Substitution variants of a nanobody designed against a Bacteroidales predicted transcriptional regulator

The target is a predicted transcriptional regulator from Bacteroidales, possibly one domain of the full protein.

Target sequence: MKKLTDKELQIMEVLWENGSLSTRDIIQHLPDTTSHFNTIATYIRRLEQHGMIKHQELSPRFYTYQAAVSREQYVSYINKESITRFFDGSYMDFISRLVKHHEVSVDELKELIRMVEEE

Starting nanobody (VHH), numbered sequentially rather than by an antibody scheme: QLQLVESGGGLVQAGGSMRLSCAASGSIKNYPMGWHRQAPGKQRELVAAIADTDGRYDDSVKGRFTISRDNTKNTVYLQMNSLKVEDTAVYYCARWDQPGLWPDYWGQGTQVTVSS

Computed backbone of the complex, before any changes:
Amino acid sequence: MKKLTDKELQIMEVLWENGSLSTRDIIQHLPDTTSHFNTIATYIRRLEQHGMIKHQELSPRFYTYQAAVSREQYVSYINKESITRFFDGSYMDFISRLVKHHEVSVDELKELIRMVEEE
Amino acid sequence: QLQLVESGGGLVQAGGSMRLSCAASGSIKNYPMGWHRQAPGKQRELVAAIADTDGRYDDSVKGRFTISRDNTKNTVYLQMNSLKVEDTAVYYCARWDQPGLWPDYWGQGTQVTVSS
């Protein structure tokens, strides 16, 4: 799995929200409609080659596509990749930086700990 | 468990029209849907399939049949125009959940009989 481009992520978001769609359906849901059919079809082909989506042939020449990787799986992958690449695999270093830069407060961390312990 | 119930079948003269409905017991929004038919002594065959709004048709019905869906009513339709005697069959509604050629859920079927 690899980091998606902006257009690839837009396509994945359409599929995560709408399930199984043809290429024409995907295009109709995209926020930017200036891309040509063949351009979107190329992105779809690459997403499938990389294992992000899978196809289903409902009938001859009628393909639908659906996400093969959930939004949650992709987010988990991106978080792990970022921590491996920029924080030497240290989740503690990553979290510490969030606190140091005031992106997460100490009070928010305490609340998260309390929520986990109350499971 | 999802249930699909077809209705609207019956007897019609050749050249006539008929609309089939398929009511689902649950949401259909994220799933491809289809209509298949089985004529006496023949295997079940795909007639029409629909993803969200995009659909495809078997060549024998193209231009005469239209598949549509209303996700707010969890209902799929098959509008059949210019009916022919060879359209006589039991018509089944179906839903695909997983990648594969075969649908995962089927209705009980509704009989369509086209008389000359």

All structures, and all gains, losses and neutral effects described here, are computational estimates rather than measurements.

For the variant P32V+A49I, the predicted verdict is strongly destabilizing for binding relative to the starting design, which serves as the reference. In that design, binder P32 in CDR1 rests against target S20 and L58, and binder A49 in CDR2 against target L58 and F62. The variant cannot be placed reliably on the target. Isoleucine may crowd this hydrophobic patch, or valine may loosen a conformation held by proline, but the two effects are not separated.

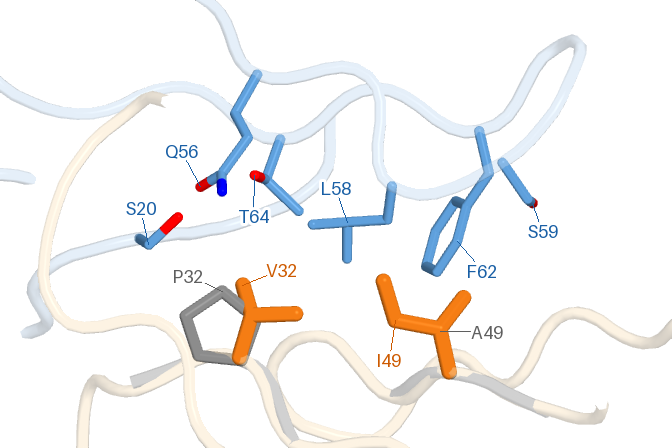
P32V+A49I is overlaid on the reference pose near target S20, L58 and F62, with old side chains in gray, new ones in orange and target residues in blue. These views use one predicted model apiece and draw its polar contacts as dashes; a bond that most other predictions lack is treated as absent in the text.

The computed effect of N30G's alternative, N30Q, combined with G55M and P99T (N30Q+G55M+P99T), is highly unfavorable. In the reference, binder N30 in CDR1 lies against target N18 and G19 and shares a main-chain hydrogen bond with target S20. Binder G55 in CDR2 only grazes target F62, while binder P99 in CDR3 sits against target K54 and Q66. No dependable complex emerges for the variant, so its contacts cannot show which substitution is responsible.

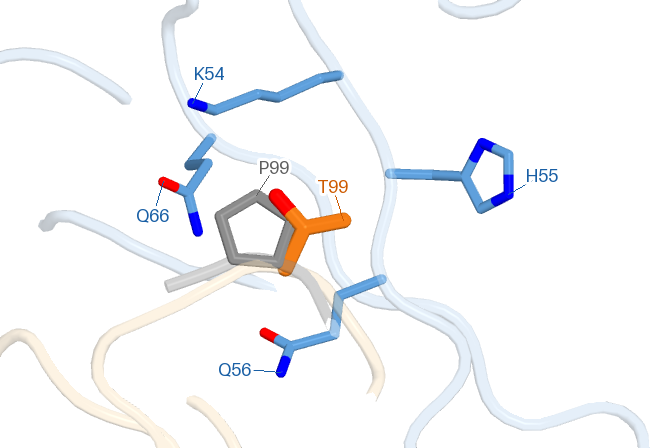
The P99T substitution of this variant is overlaid on the reference pose beside target K54, H55, Q56 and Q66.

The G100T variant is expected to bind the target far less avidly than the reference. The backbone of binder G100 in CDR3 hydrogen-bonds to target Q56, and with threonine the binding mode becomes uncertain. Glycine permits backbone angles and close approaches that a β-branched residue resists, and the loop may need that freedom here.

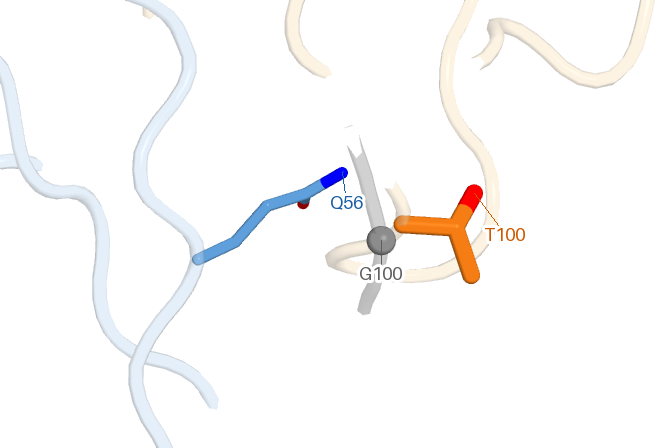
G100T is superimposed on the reference pose next to target Q56.

Were the binder to take on N30D+D54K+L101S, the predicted result would be a large loss of binding. In the reference, binder D54 in CDR2 forms a salt bridge with target R24 and a hydrogen bond with target S22, whereas binder L101 in CDR3 hardly reaches target E57. The variant has no reliable placement. Lysine would bring a positive charge beside target R24, a plausible cause of the loss, although the aspartate near target N18 and G19 or the new serine could also contribute.

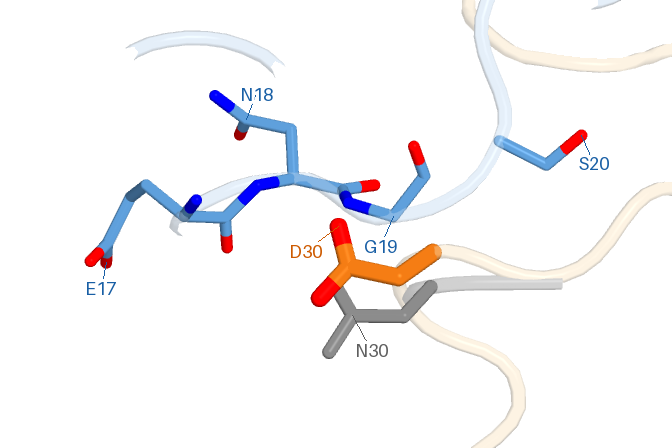
N30D is overlaid on the reference pose near target E17, N18, G19 and S20.

P99T alone greatly weakens predicted binding. The reference holds binder P99 against target K54 and Q66, while the threonine variant gives no trustworthy arrangement. Its branched side chain may distort this part of CDR3. This substitution could by itself account for the loss with N30Q+G55M+P99T, which leaves the effects of the other two unknown.

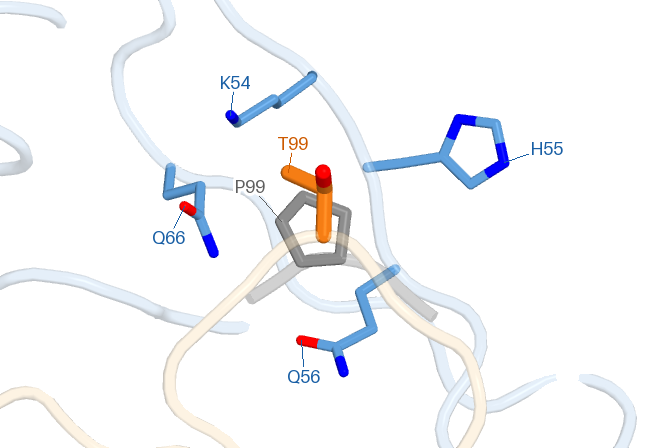
The single substitution P99T is superimposed on the reference pose among target K54, H55, Q56 and Q66.

For R56Y, the computed verdict is strongly stabilizing for binding. Binder R56 in CDR2 contacts only target F62, whereas the tyrosine lies against both F62 and S59 of the target; binder framework residue L46 gives up its own contact with that serine. An aromatic ring probably complements the phenylalanine better than a flexible, charged side chain with no salt-bridge partner on the target. This variant becomes the reference.

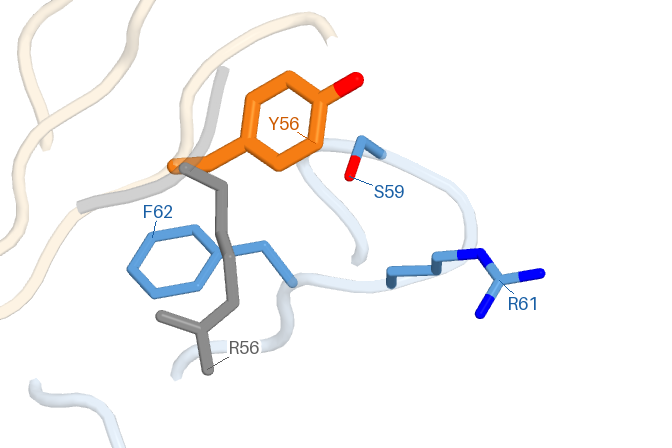
R56Y is shown with target S59, R61 and F62.

The predicted effect of P99S+L101G on binding is favorable. Binder P99 leans on target K54, while the serine only brushes target K54, H55 and Q56. Binder position 101 stays in marginal contact with target E57 and L58 as either leucine or glycine. These contacts do not explain the gain, and neither substitution can be credited alone. Both pass into the new reference.

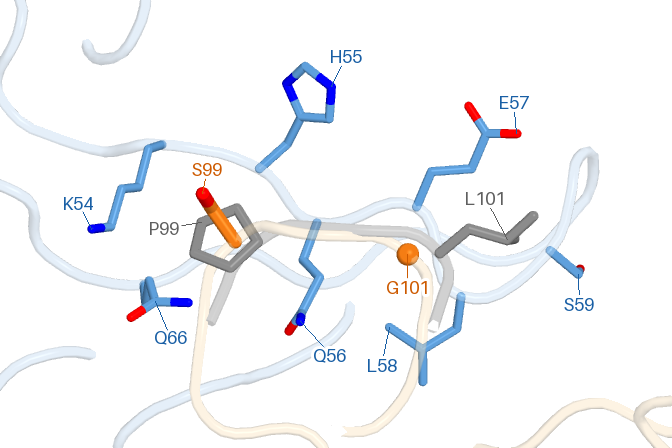
P99S+L101G is shown along target residues K54 to S59 and Q66.

The N30G+G55T+S99P variant is expected to bind more avidly than the reference. Binder G30 sheds the asparagine's contacts with target N18 and G19 but keeps the main-chain bond to target S20. Binder T55, like the glycine before it, scarcely meets target F62, and the restored P99 again rests on target K54 and Q66.

Elsewhere, binder P32 gains contact with target T64, and binder D97 gains a backbone hydrogen bond to target Q66. Binder G100 exchanges its bond to target Q56 for a main-chain bond with target H55, and binder W96 loses contact with target Q56. A better seating of CDR3 along the target strand may underlie the gain, though no single substitution is isolated. All three are carried forward in the reference.

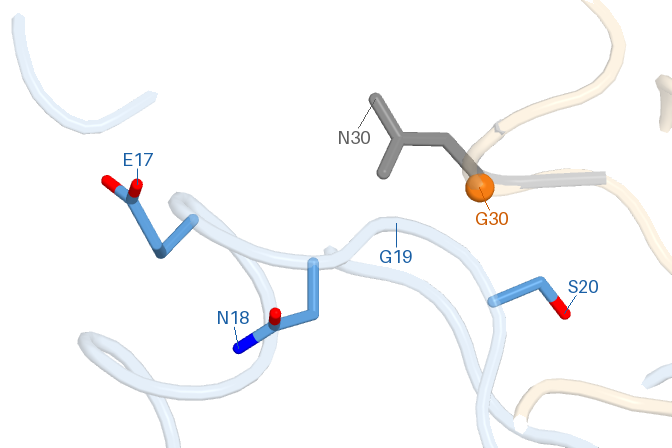
N30G is shown beside target E17, N18, G19 and S20.

Were the binder to take on D52S, the modelled result would be essentially no change in binding. Binder D52 in CDR2 contacts target L21 and D25 and hydrogen-bonds to target H29, but its charge lies close to that of target D25. Serine keeps the contact and backbone hydrogen bond with that aspartate and loses the other interactions. Relief of repulsion may offset those losses, or the side chain may simply matter little. The reference is retained.

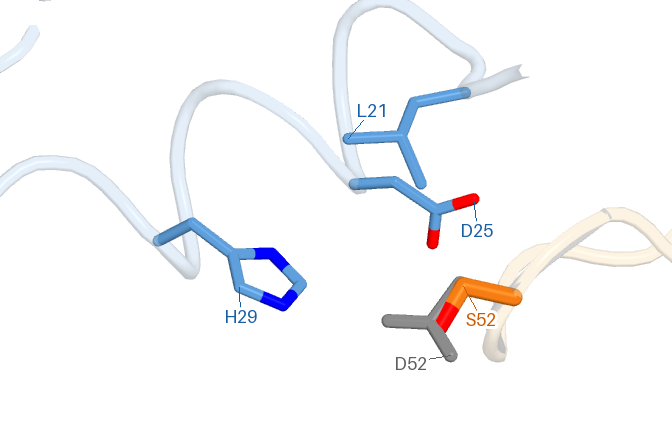
D52S is shown with target L21, D25 and H29.

A49F+T53H+W96F sharply weakens computed binding. In the reference, binder A49 touches target F62, binder T53 in CDR2 hydrogen-bonds to target D25 and Q28, and binder W96 in CDR3 lies against target L58. The variant yields no credible complex. Phenylalanine may overfill the alanine's space, histidine may miss the threonine's hydrogen bonds, and a smaller ring at position 96 may cover less of the leucine, but these possibilities remain unresolved.

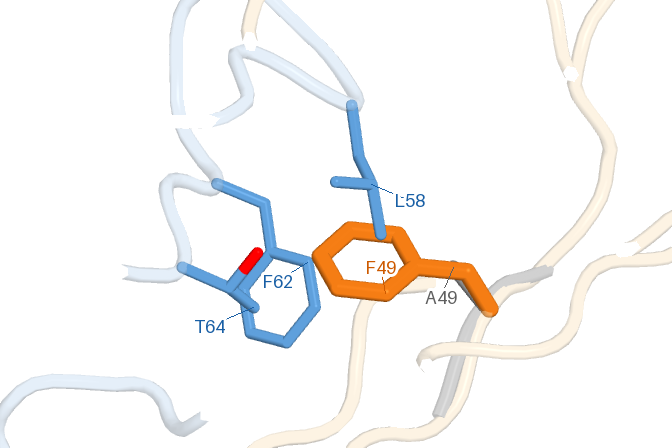
A49F is overlaid on the reference pose near target L58, F62 and T64.

For Q98V, the predicted verdict is roughly neutral for binding. Binder position 98 in CDR3 hydrogen-bonds to target Q56 through its backbone with either side chain, which probably explains the tolerance. Binder G100 loses its main-chain bonds with target H55 and E57 at no evident net cost, so these do not appear indispensable. The substitution is not kept.

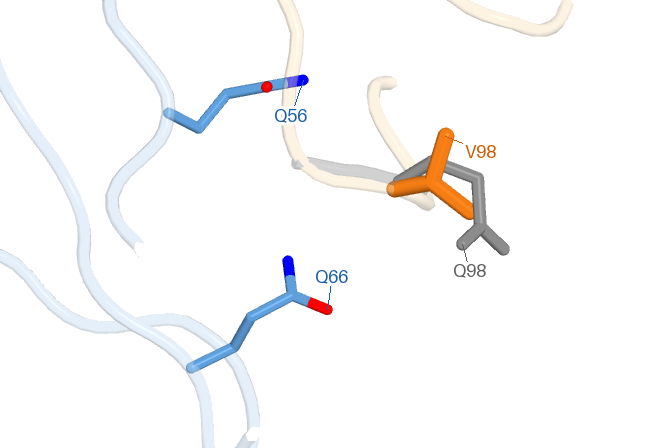
Q98V is shown with target Q56 and Q66.

The modelled effect of Q98L+G100L+G101L on binding is unfavorable. Binder L98 preserves the backbone bond to target Q56, and binder L101 remains at the fringe of target E57. At binder position 100, the main-chain bonds with target H55 and E57 give way to a backbone bond to target Q56. Binder D97 also loses its bond to target Q66, while binder W96 regains contact with target Q56. Replacing both glycines with leucine may keep CDR3 from its preferred path, although the individual contributions are unknown.

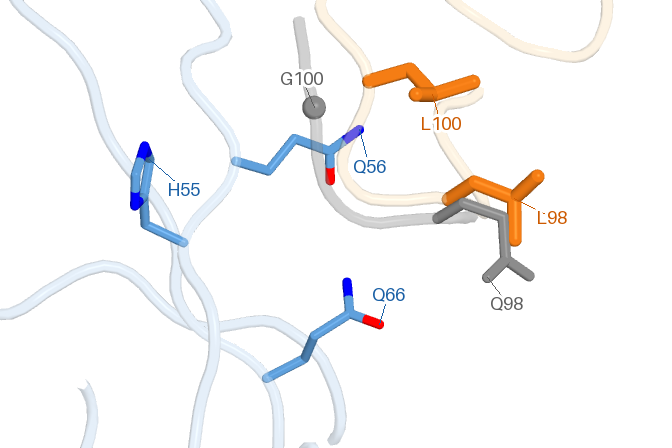
G100L and Q98L are shown with target H55, Q56 and Q66.

The D52E variant is expected to bind about as well as the reference. Glutamate keeps the aspartate's interactions and adds packing against target H29, but it still places a negative charge near target D25. Binder P32 and D97 also pick up contacts with target Q56. As with D52S, the result suggests that the backbone bond matters more here than side-chain length, and the reference stands.

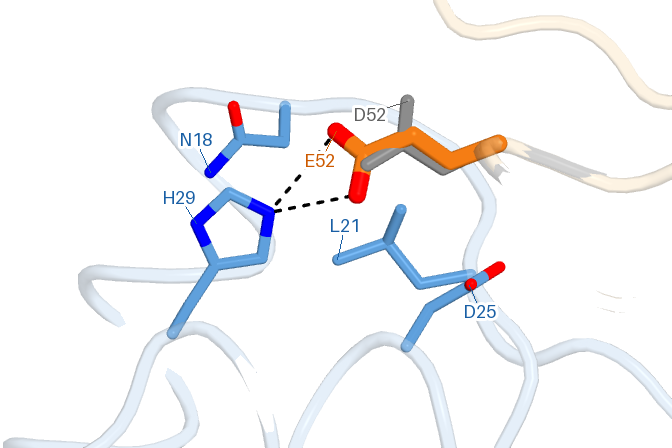
D52E is shown among target N18, L21, D25 and H29.

Were the binder to take on A51I+T53F+D54Q, a severe loss of binding would be predicted. In the reference, binder A51 in CDR2 lightly touches target S20, S22, D25, F62 and T64. Binder T53 and D54 supply hydrogen bonds to target S22, D25 and Q28, and the aspartate also rests against target R24 and F62. The variant's position on the target is undetermined. Phenylalanine lacks the threonine hydroxyl, glutamine removes the charge near target R24, and all three residues are larger, so both crowding and lost polar interactions are plausible.

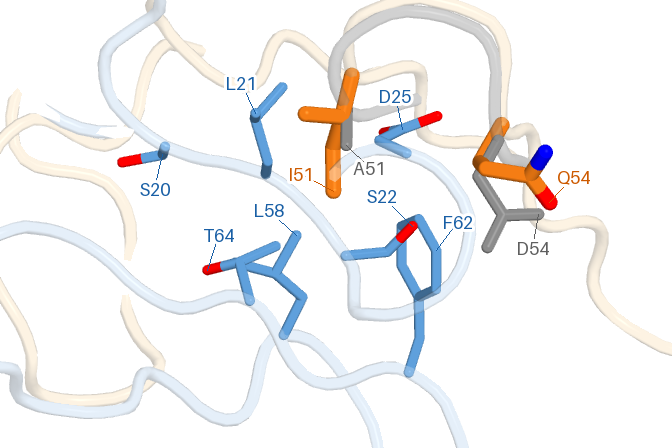
D54Q and A51I are superimposed on the reference pose near target S20, L21, S22, D25 and F62.

D52N+G101S has little or no effect on predicted binding. Binder N52 keeps the contacts with target L21 and D25, including the backbone bond, and loses both the charge repulsion and the hydrogen bond to target H29. Binder S101 meets target E57 more fully than glycine does. Binder D54 forms a salt bridge with target R24, and binder P32 and D97 gain contacts with target Q56. These additions bring no clear net benefit, and neither substitution is adopted.

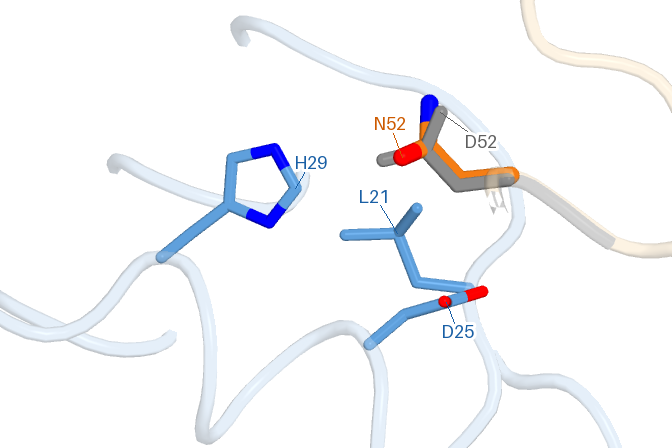
D52N is shown with target L21, D25 and H29.

For P32R+Q98T+P99G, the computed verdict is strongly destabilizing for binding. Binder R32 loses the proline's contact with target S20 but keeps those with target L58 and T64 and adds hydrogen bonds to target Q56 and T64. In CDR3, T98 loses the backbone bond to target Q56, G99 trades the proline's packing for a backbone bond to target Q66, and G100 no longer pairs with target H55 and E57. Binder A49 leaves target F62, although binder L46 reaches target L58 and binder D54 forms a salt bridge with target R24. The bulky arginine, a more flexible CDR3 or both may unseat the loop at a cost that the new bonds do not repay.

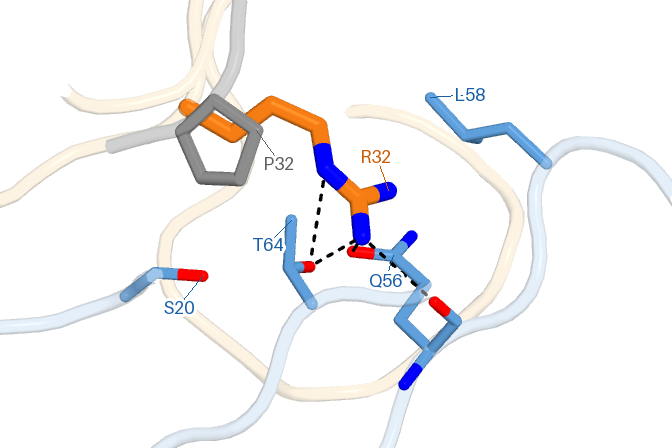
P32R is shown with target S20, Q56, L58 and T64.

The best design overall carries N30G+G55T+R56Y+L101G relative to the start, with proline restored at position 99. It is predicted to bind far better than the starting nanobody, and its interface is modelled with confidence.

Final sequence: QLQLVESGGGLVQAGGSMRLSCAASGSIKGYPMGWHRQAPGKQRELVAAIADTDTYYDDSVKGRFTISRDNTKNTVYLQMNSLKVEDTAVYYCARWDQPGGWPDYWGQGTQVTVSS

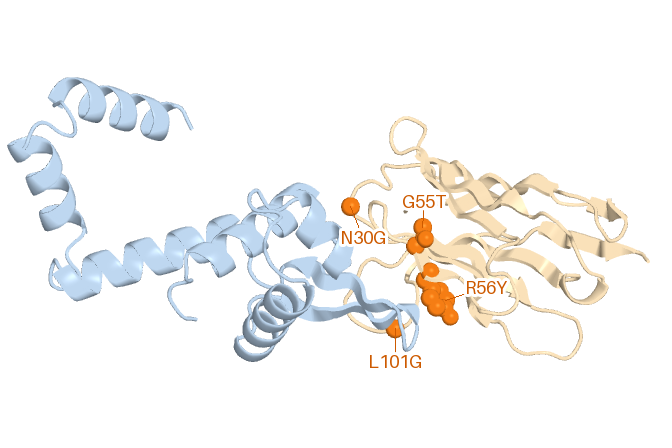
The whole final complex is shown with the target in pale blue, the binder in pale orange and the side chains that differ from the start as orange spheres.

Against this target, the predictions most clearly favor tyrosine at binder position 56, facing target S59 and F62, the only gain traced to a single substitution. The neighboring surface around target L58 and F62 is met by compact P32 and A49 and aromatic W96 of the binder. The polar patch of target S22, R24, D25 and Q28 appears to suit short hydrogen-bonding residues, namely binder T53 and acidic D54, although all five of these positions are changed only in combinations. Binder framework residue D59, which is never varied, adds a salt bridge with target R61.

Along the target strand from K54 to E57, the predictions favor a CDR3 that binds largely through its backbone, with P99, G100 and a small residue at position 101; serine at 99 is also accepted alongside L101G. Binder positions 30, 52 and 98 tolerate some change in variants that keep their backbone hydrogen bonds. The predictions disfavor threonine at binder position 99 or 100 and, less specifically, combinations that add bulk at 32, 49, 51, 53 or 100 or remove the negative charge at 54.